# Reading a nanobody interface on a cytochrome c, one step at a time

An arginine sits in the middle of this site, held inside the Cys-Arg-Val-Cys-His motif by which a cytochrome c holds its heme. Around it lie a glycine pair, two serines and a patch of nonpolar side chains. The target is cytochrome c from Sulfurimonas, and the binder is a nanobody. Every structure here is a computed model, and every change in binding is a prediction, not a measurement.

Target sequence: MKKIILISVLLTISSSAYAKKIHYFSGQKEYLQQCRVCHGGSSVFVVNYTMKQWEDFMVNNGKDIGLRHINSNQYKAIQAEKKLKPYFETERYQKRLPYMNVFLKRFAKDSTNSPLKK

Starting nanobody: EVQLVESGGGLVQPGGSLRLSCAASGVTSDYYTMGWFRQAPGKGREFVATHNKPGSLGRTNYADSVKGRFTISRDNAGNSVYLQMNSLRAEDTAVYYCLFVYYRSPNDLREKSYWGQGTQVTVSS

A model of the two together, with the target as the first chain:
Amino acid sequence: MKKIILISVLLTISSSAYAKKIHYFSGQKEYLQQCRVCHGGSSVFVVNYTMKQWEDFMVNNGKDIGLRHINSNQYKAIQAEKKLKPYFETERYQKRLPYMNVFLKRFAKDSTNSPLKK
Amino acid sequence: EVQLVESGGGLVQPGGSLRLSCAASGVTSDYYTMGWFRQAPGKGREFVATHNKPGSLGRTNYADSVKGRFTISRDNAGNSVYLQMNSLRAEDTAVYYCLFVYYRSPNDLREKSYWGQGTQVTVSS
Repeated sequence: MKKIILISVLLTISSSAYAKKIHYFSGQKEYLQQCRVCHGGSSVFVVNYTMKQWEDFMVNNGKDIGLRHINSNQYKAIQAEKKLKPYFETERYQKRLPYMNVFLKRFAKDSTNSPLKK
Repeated sequence: EVQLVESGGGLVQPGGSLRLSCAASGVTSDYYTMGWFRQAPGKGREFVATHNKPGSLGRTNYADSVKGRFTISRDNAGNSVYLQMNSLRAEDTAVYYCLFVYYRSPNDLREKSYWGQGTQVTVSS
């Protein structure tokens, strides 16, 4: 006869740490999908800036940096060729920016997780 | 497998110039970024410049400390990148590493990174 003895369930996962890990994976994916075509690989461009510089670029929920992209000649050329709605004018950009910001700061040159330190 | 060969390092006086070259072989994709990083004695590795090869709209990026003095370029036919370094300063003394990052297609979220062996640049009177 098999008996199931009730043993305390061990829950060791911090919800905050787990959520932050998911956020940077989502942010990295967004960078690769939306930014890499112009800026290059995730471990190459992002490391040029500090965590503070990334935070400063993204003030005002990324609206200033978004307008700089929309008004750039390179972005306009890509949009004209592909006839696509500008990413930086989409709701996706606004929704995904918090995840991207977590990723960008993680890969920043002064982050303990920076590719430069590996 | 991708291999990177750096060349062009050496000893130069302040204000002088050097041109670094990085040749990539074994490349199987047109979707890549090539660039230069450097490491000075006792310091961490630092970004210098990159050249991204997406379509016809190549893009360059520079560290603030080298803007206006350094120029990254690539050849049209090959997988080589060059770093023209002008107005060199003592603080530019470092081992310079070529970095190559590629992916198979615009939709492939996987990337592969390769580092060269490094070439020494020494700026000293």

Residues are numbered sequentially along each chain, not by an antibody scheme. In the starting model, the binder's Glu111 forms a salt bridge with the target's Arg36 and hydrogen-bonds to Ser42, while binder residues Phe37, Thr50, Leu99 and Val101 pack on the target's Val44. Each step changes two binder residues in the baseline, the best design so far. Try to guess each outcome before reading on.

## 1. Positions 58 and 103

What happens when p.Gly58Ser/p.Tyr103Ser places a serine in CDR2 and another in CDR3? The pair is predicted to leave binding about where it was, so the baseline stays. Tyr103 packs on the target's Arg36; Ser103 hydrogen-bonds to it instead. Gly58 only grazes Gln74, and Ser58 has no steady contact. Nearby, Glu111 loses its salt bridge with Arg36 but packs on Ser42 and reaches the backbone of Ser43. These gains and losses may roughly cancel.

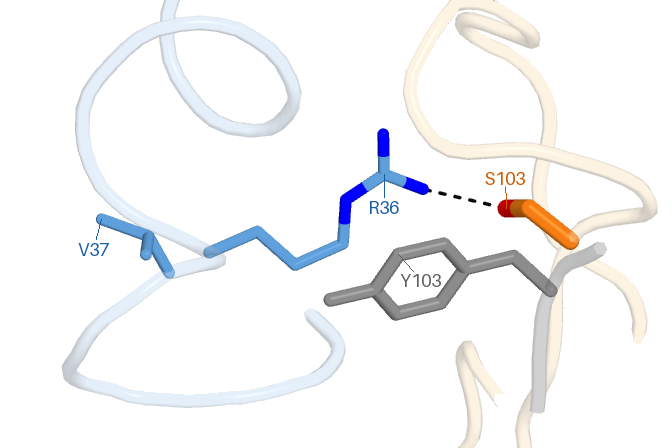
Close-up of p.Tyr103Ser near the target's Arg36 and Val37, with the old side chain in gray, the new one in orange and target residues in blue. Only one of the repeated predictions is pictured each time, with dashes for its possible hydrogen bonds; some don't hold up in repeat predictions, and the text doesn't count them.

## 2. Positions 58 and 111

Can an aromatic ring stand in for a carboxylate in CDR3, as p.Gly58Gln/p.Glu111Phe asks? The double substitution is predicted to impair binding severely, and the baseline is kept. Glu111 starts with a salt bridge to Arg36, hydrogen bonds to Ser42 and packing on Leu32 and Gly41. The variant's placement is too uncertain for its new contacts to be read. Phenylalanine has neither charge nor hydrogen-bonding groups in its side chain, which probably hurts here, though Gln58 changes at the same time.

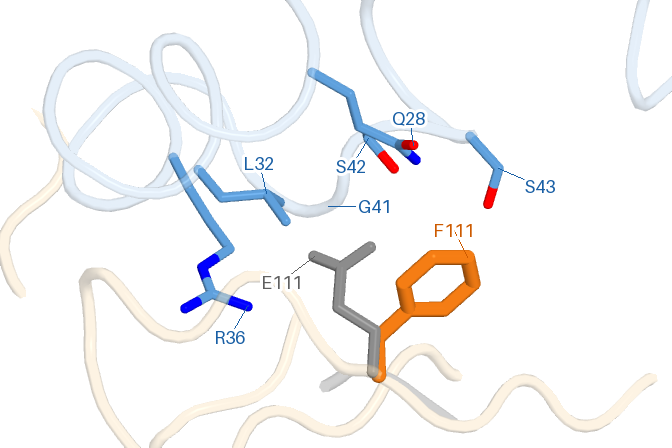
Close-up of p.Glu111Phe, with the variant laid onto the baseline's pose, near the target's Arg36, Gly41, Ser42 and Ser43.

## 3. Positions 57 and 110

Does charge matter at the edge of the interface, where p.Leu57Arg adds it in CDR2 and p.Arg110Ser removes it in CDR3? By the score, this variant is neither superior nor inferior to the baseline, which remains in place. Leu57 packs on the target's Ile78, and so does Arg57. Arg110 makes only marginal contact with Arg36, and Ser110 does the same. With these contacts so little altered, a neutral result seems reasonable.

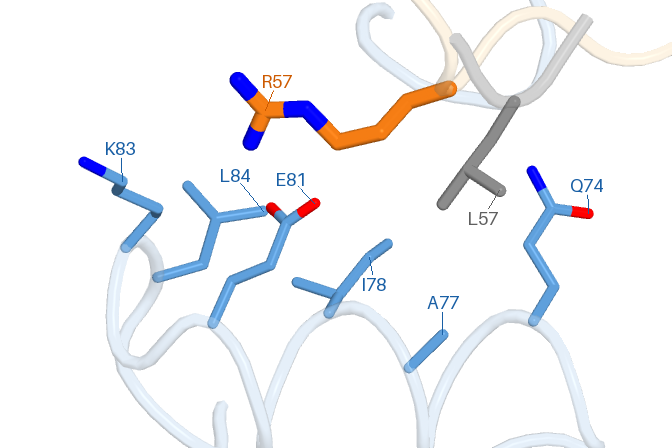
Close-up of p.Leu57Arg near the target's Gln74, Ile78, Glu81 and Lys83.

## 4. Positions 54 and 109

What if a CDR2 proline becomes acidic while a CDR3 leucine becomes proline, as in p.Pro54Glu/p.Leu109Pro? The pair is predicted to improve binding clearly and becomes the new baseline. Pro54 packs on Val37; Glu54 packs on both Val37 and Arg36 and forms a salt bridge with Arg36. Pro109 keeps the packing on Lys29 and Leu32, adds Gln28, and makes a backbone hydrogen bond to Gln28.

The pose also shifts. Asn61 gains a hydrogen bond to the backbone of Cys38, while Phe37 loses Leu116 and Asp108 loses its backbone hydrogen bond to Arg36. The opposite charges of Glu54 and Arg36 plausibly help, but the two substitutions are not separated.

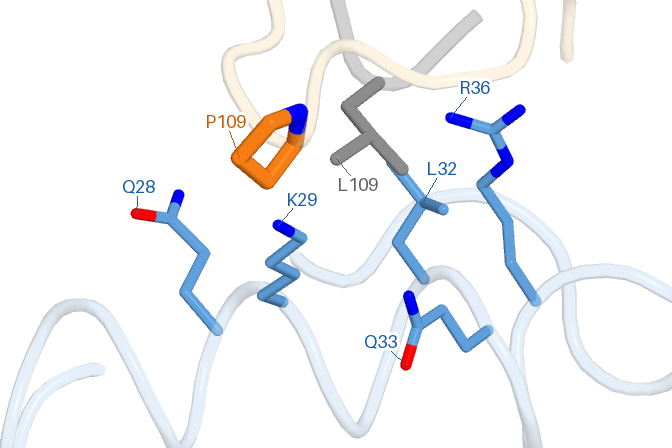
Close-up of p.Leu109Pro near the target's Gln28, Lys29, Leu32 and Arg36.

## 5. Positions 54 and 109 again

Would a nonpolar residue serve as well in CDR2 if position 109 returns to leucine, as in p.Glu54Ile/p.Pro109Leu? Binding is predicted to be nearly unchanged, so the baseline stands. Glu54's salt bridge with Arg36 disappears, but Ile54 packs on Val37, Cys38 and Ile78. Leu109 keeps Lys29 and Leu32 and gives up both contacts with Gln28. The pose shifts again, and Phe37 regains Leu116 while Asn61 loses the backbone of Cys38. Added nonpolar packing may offset the lost charge pair.

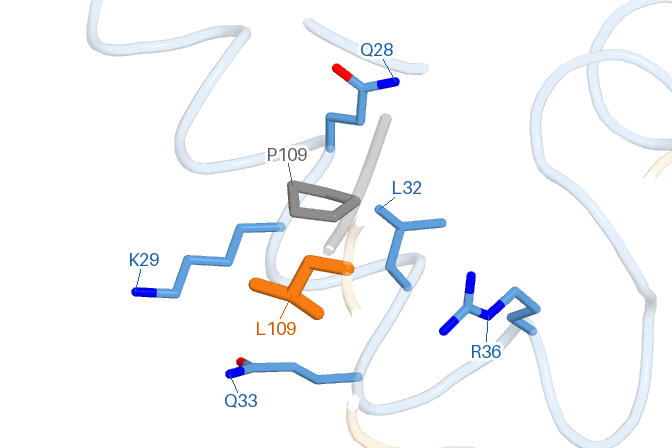
Close-up of p.Pro109Leu near the target's Gln28, Lys29, Leu32 and Arg36.

## 6. Positions 54 and 103

How do two polar replacements fare when p.Glu54Asn acts in CDR2 and p.Tyr103His in CDR3? This variant is far inferior by the score, and the baseline does not change. Asn54 has only slight contact with Arg36 and Val37, where Glu54 packs on both and forms a salt bridge. His103 still packs on Arg36, but Tyr103's hydrogen bond to the backbone of Gly41 is gone. The pose moves, and framework Trp115 loses Leu116. Asparagine is neutral and cannot replace the salt bridge, a likely part of the loss.

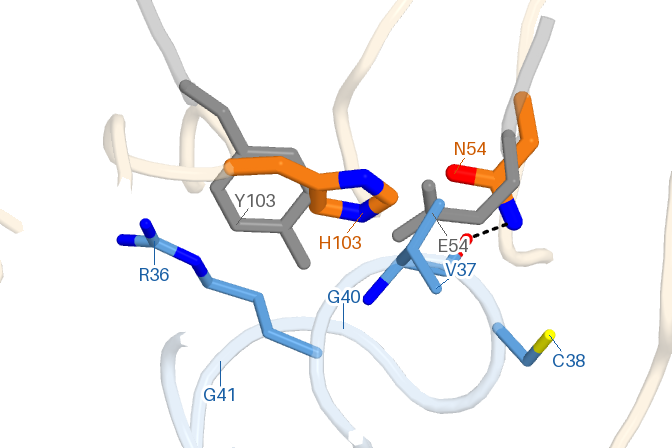
Close-up of p.Glu54Asn/p.Tyr103His, with the old binder laid onto the new pose, near the target's Arg36, Val37, Gly40 and Gly41.

## 7. Positions 111 and 113

Can CDR3 give up polar groups facing the target's serines, as p.Glu111Met/p.Ser113Ala proposes? Binding is predicted to be strongly impaired, and the baseline is retained. Glu111 now packs on Gly41 and Ser42 and hydrogen-bonds to Ser42 and Ser43, through both their side chains and their backbones. Ser113 adds a hydrogen bond to Ser43. The variant's model is too unsure to show what replaces them. Methionine and alanine are nonpolar, so this polar network is probably lost.

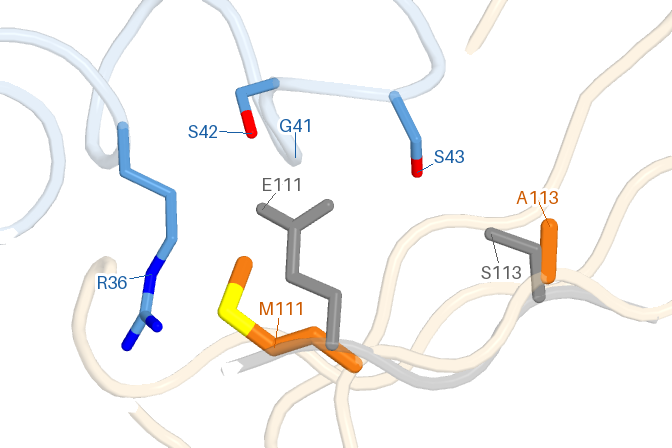
Close-up of p.Glu111Met/p.Ser113Ala, with the variant laid onto the baseline's pose, near the target's Arg36, Gly41, Ser42 and Ser43.

## 8. Positions 103 and 111

Is a hydroxyl enough at 111 if one is removed at 103? In CDR3, p.Tyr103Phe/p.Glu111Tyr is predicted to impair binding by a wide margin, leaving the baseline as it was. Tyr103 packs on Arg36 and Gly41 and hydrogen-bonds to Gly41's backbone; Glu111 holds Ser42 and Ser43. No reliable placement emerges for either new residue. Tyrosine is bulkier than glutamate and uncharged, which may suit the serines poorly, but the step does not isolate position 111.

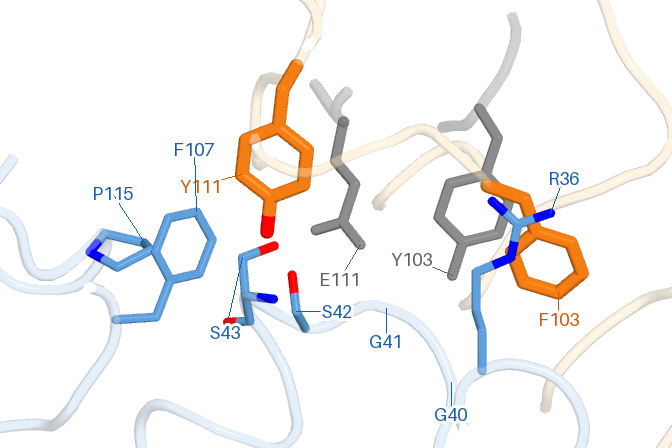
Close-up of p.Tyr103Phe/p.Glu111Tyr, with the variant laid onto the baseline's pose, near the target's Arg36, Gly41, Ser42 and Ser43.

## 9. Positions 52 and 103

What does more nonpolar surface bring when p.Asn52Leu changes CDR2 and p.Tyr103Phe changes CDR3? The variant is inferior by the score, plainly though not drastically, and the baseline holds. Asn52 hydrogen-bonds to the backbones of Arg36 and Val37 and packs on Gly40; Leu52 keeps Gly40 and adds Cys38, without the hydrogen bonds. Phe103 adds packing on Leu32 but loses the hydrogen bond to Gly41. Elsewhere, Pro109 loses its backbone hydrogen bond to Gln28. Neither new side chain can hydrogen-bond, and the extra packing apparently does not compensate.

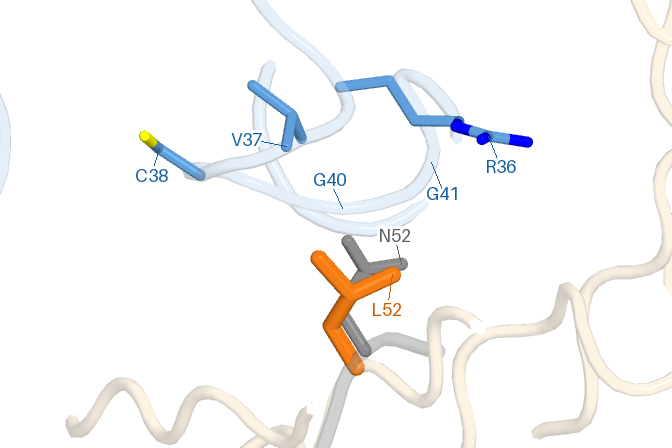
Close-up of p.Asn52Leu near the target's Arg36, Val37, Cys38 and Gly40.

## 10. Positions 52 and 111

Are milder, still polar replacements tolerated, with p.Asn52Ser in CDR2 and p.Glu111Gln in CDR3? They are predicted to impair binding heavily, so the baseline carries on. Asn52's hydrogen bonds to the target's backbone and Glu111's bonds to the two serines are both at stake, and the new model gives no dependable view of either site. Glutamine keeps glutamate's approximate size but not its negative charge, so charge may matter at 111. The shorter Ser52 could contribute as well.

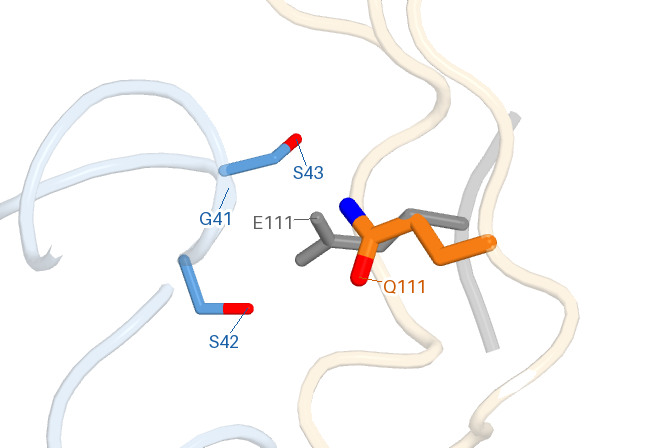
Close-up of p.Glu111Gln, with the variant laid onto the baseline's pose, near the target's Gly41, Ser42 and Ser43.

## 11. Positions 103 and 111 again

What if the side chain at 111 is removed altogether, in p.Tyr103Phe/p.Glu111Gly? This CDR3 pair is far inferior by the score, and the baseline persists. Glycine has no side chain with which to reach Ser42 or Ser43, and Phe103 cannot make Tyr103's hydrogen bond to Gly41. The binder's position is again poorly defined. Loss of the acidic group is a likely contributor, since p.Tyr103Phe also occurs in step 9 with a smaller predicted loss.

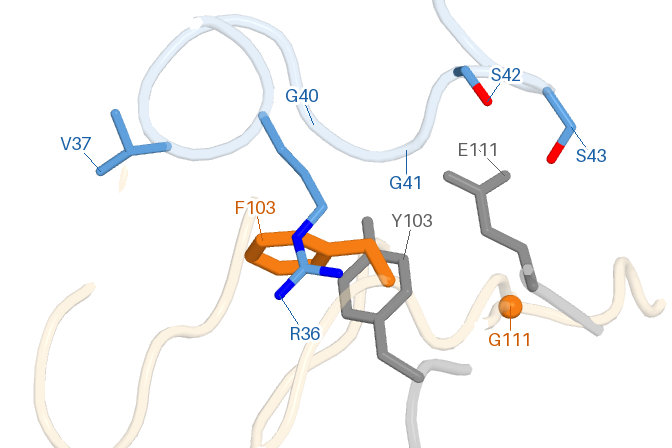
Close-up of p.Tyr103Phe/p.Glu111Gly, with the variant laid onto the baseline's pose, near the target's Arg36, Gly41, Ser42 and Ser43.

## 12. Positions 104 and 113

Can changes at the margins of CDR3 matter, when p.Arg104Ser alters a residue without steady target contact and p.Ser113Val alters one beside Ser43? Together they are predicted to improve binding clearly, and they join the baseline. Ser104 remains without steady contact. Val113 loses Ser113's hydrogen bond and only brushes Ser43. Phe37 gains packing on Leu116, while Val101 loses Val44. The contacts do not explain the gain, and neither substitution can claim it.

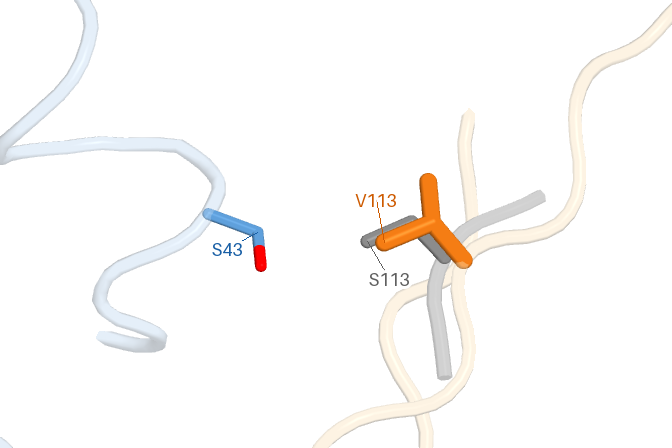
Close-up of p.Ser113Val near the target's Ser43.

## 13. Positions 57 and 103

Does the tyrosine in CDR3 need more than bulk, as p.Leu57Lys/p.Tyr103Leu lets us ask? The pair is predicted to impair binding, and the baseline remains. Leu57, in CDR2, packs on Val37 and Lys83; Lys57 finds no steady partner. Leu103 still packs on Arg36 but loses Gly41 entirely. Asn52 also loses its hydrogen bond to Val37's backbone. Leucine cannot hydrogen-bond through its side chain, which may explain part of the loss.

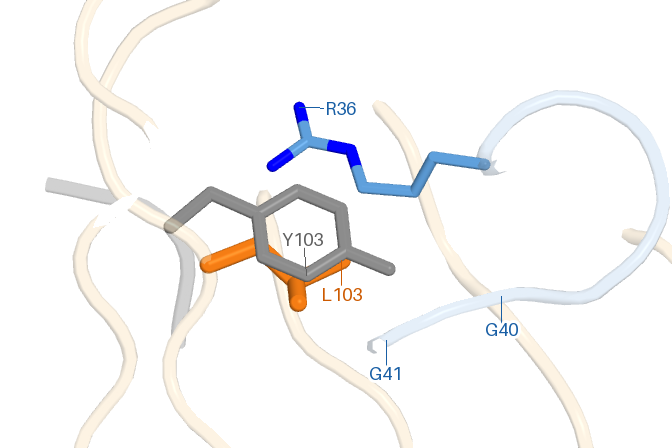
Close-up of p.Tyr103Leu near the target's Arg36, Gly40 and Gly41.

## 14. Positions 57 and 108

What follows from a subtle reshaping in CDR2 and a charge reversal in CDR3, p.Leu57Ile/p.Asp108Arg? By the score the result is level with the baseline, which is kept. Ile57 retains Val37 but drops Lys83. Asp108 is only marginally in contact, whereas Arg108 makes a backbone hydrogen bond to Arg36. Val101 regains Val44, but Thr33 loses its hydrogen bond to Gly41's backbone and Thr50 loses Val44. These scattered exchanges may balance.

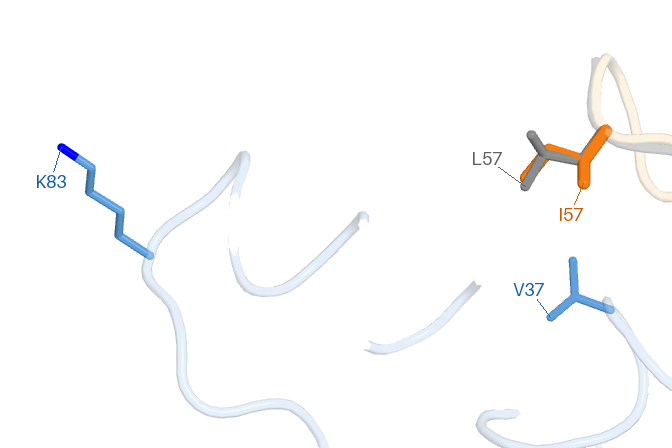
Close-up of p.Leu57Ile near the target's Val37 and Lys83.

## 15. Positions 50 and 99

How does the nonpolar patch around Val44 respond to p.Thr50Met in CDR2 and p.Leu99Ile in CDR3? The variant is superior by the score, by a clear margin, and becomes the baseline. Thr50 packs on Val44; Met50 packs on Val44 and His39. Ile99 keeps Leu99's packing on Val44, and framework Phe47 now joins it. Methionine's larger nonpolar side chain plausibly suits this patch, though the pair is tested only together.

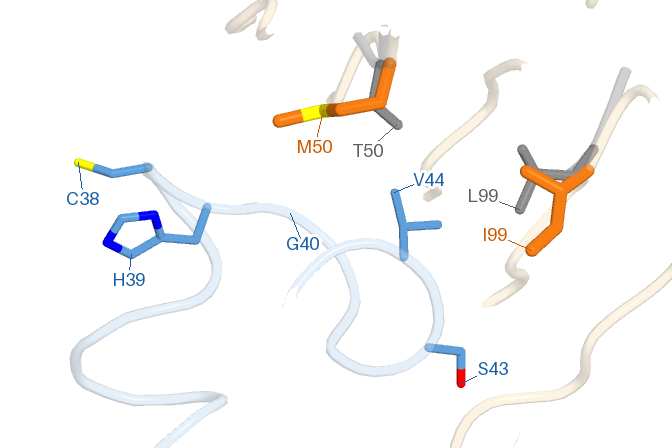
Close-up of p.Thr50Met/p.Leu99Ile near the target's His39, Ser43 and Val44.

## 16. Positions 57 and 113

Do extra contacts at the rim translate into stronger predicted binding, with p.Leu57Tyr in CDR2 and p.Val113Thr in CDR3? The score barely separates this variant from the baseline, which stays. Leu57 has only faint contact with Val37, while Tyr57 packs on Val37 and Glu81. Thr113 packs on Ser43 and hydrogen-bonds to it. Arg59 also gains hydrogen bonds to Gln74 and the backbone of Cys38. The longer contact list does not explain why the score fails to rise.

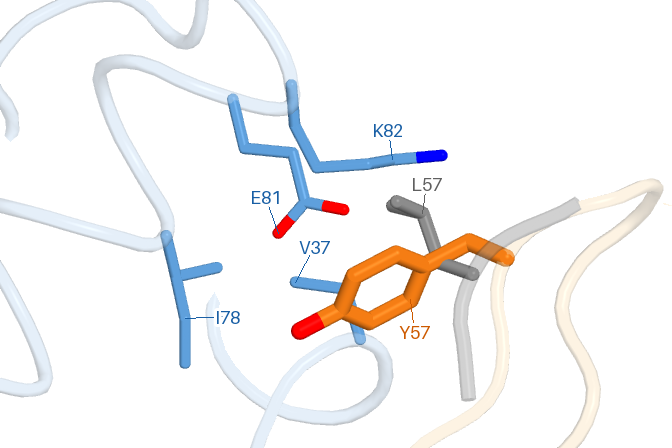
Close-up of p.Leu57Tyr near the target's Val37, Ile78 and Glu81.

## 17. Positions 52 and 103

Can an acid in CDR2 and a small amide in CDR3 take over, as p.Asn52Asp/p.Tyr103Asn asks? Binding is predicted to be severely impaired, and the baseline is unchanged. Asn52 hydrogen-bonds to Arg36's backbone and packs on Gly40; Tyr103 packs on Arg36 and Gly41 and hydrogen-bonds to Gly41's backbone. The variant yields no trustworthy contacts at either position. Aspartate puts a negative charge where a neutral amide fits, a possible cause, but Asn103 may share it.

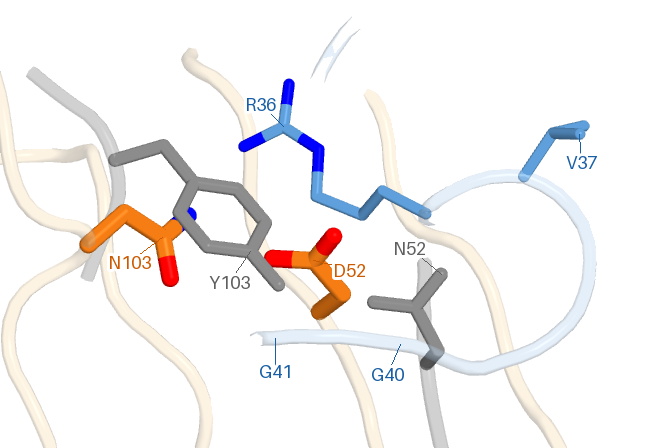
Close-up of p.Asn52Asp/p.Tyr103Asn near the target's Arg36, Val37, Gly40 and Gly41.

## The design that remains

The overall best is the baseline set in step 15. It carries p.Thr50Met/p.Pro54Glu/p.Leu99Ile/p.Arg104Ser/p.Leu109Pro/p.Ser113Val and is predicted to bind far better than the starting nanobody.

Final nanobody: EVQLVESGGGLVQPGGSLRLSCAASGVTSDYYTMGWFRQAPGKGREFVAMHNKEGSLGRTNYADSVKGRFTISRDNAGNSVYLQMNSLRAEDTAVYYCIFVYYSSPNDPREKVYWGQGTQVTVSS

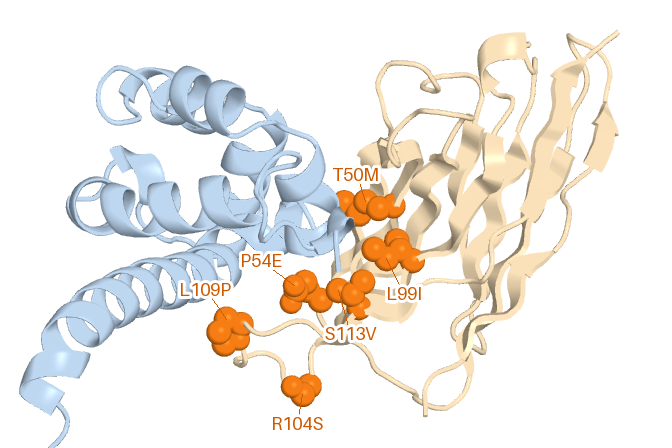
The whole final complex, with the target in pale blue, the binder in pale orange and the side chains that differ from the start shown as orange spheres.

## What this target wants from a binder

The predictions most consistently favor glutamate at binder position 111, facing the target's Ser42 and Ser43. Phenylalanine, methionine, tyrosine, glutamine and glycine all accompany large predicted losses there, though each arrives with a second substitution. Keeping the acid is the safest reading.

Position 52 favors asparagine, which hydrogen-bonds to the target's backbone near Arg36; leucine, serine and aspartate all appear in losing pairs. Position 103 favors tyrosine, which combines packing on Arg36 and Gly41 with a hydrogen bond. Serine is neutral there in the starting pose, but later replacements all come with predicted losses.

Near Arg36, glutamate at 54 offers a matching charge. Isoleucine holds level alongside Leu109, so the salt bridge is helpful rather than proven essential; asparagine appears in a poor pair. Around Val44, nonpolar side chains are favored, with Met50 and Ile99 supported as a pair and Phe37 and Phe47 untested. Proline at 109 fits beside Gln28, Lys29 and Leu32, although its own share of the predicted gain is unknown.

Position 57 is more forgiving: arginine, isoleucine and tyrosine are all neutral in their pairs, while lysine appears only in a losing one. Position 113 accepts valine or threonine. What the predictions warn against, above all, is trading the polar groups at 52, 103 and 111 for nonpolar bulk, or assuming that more contacts at the rim bring a better predicted result.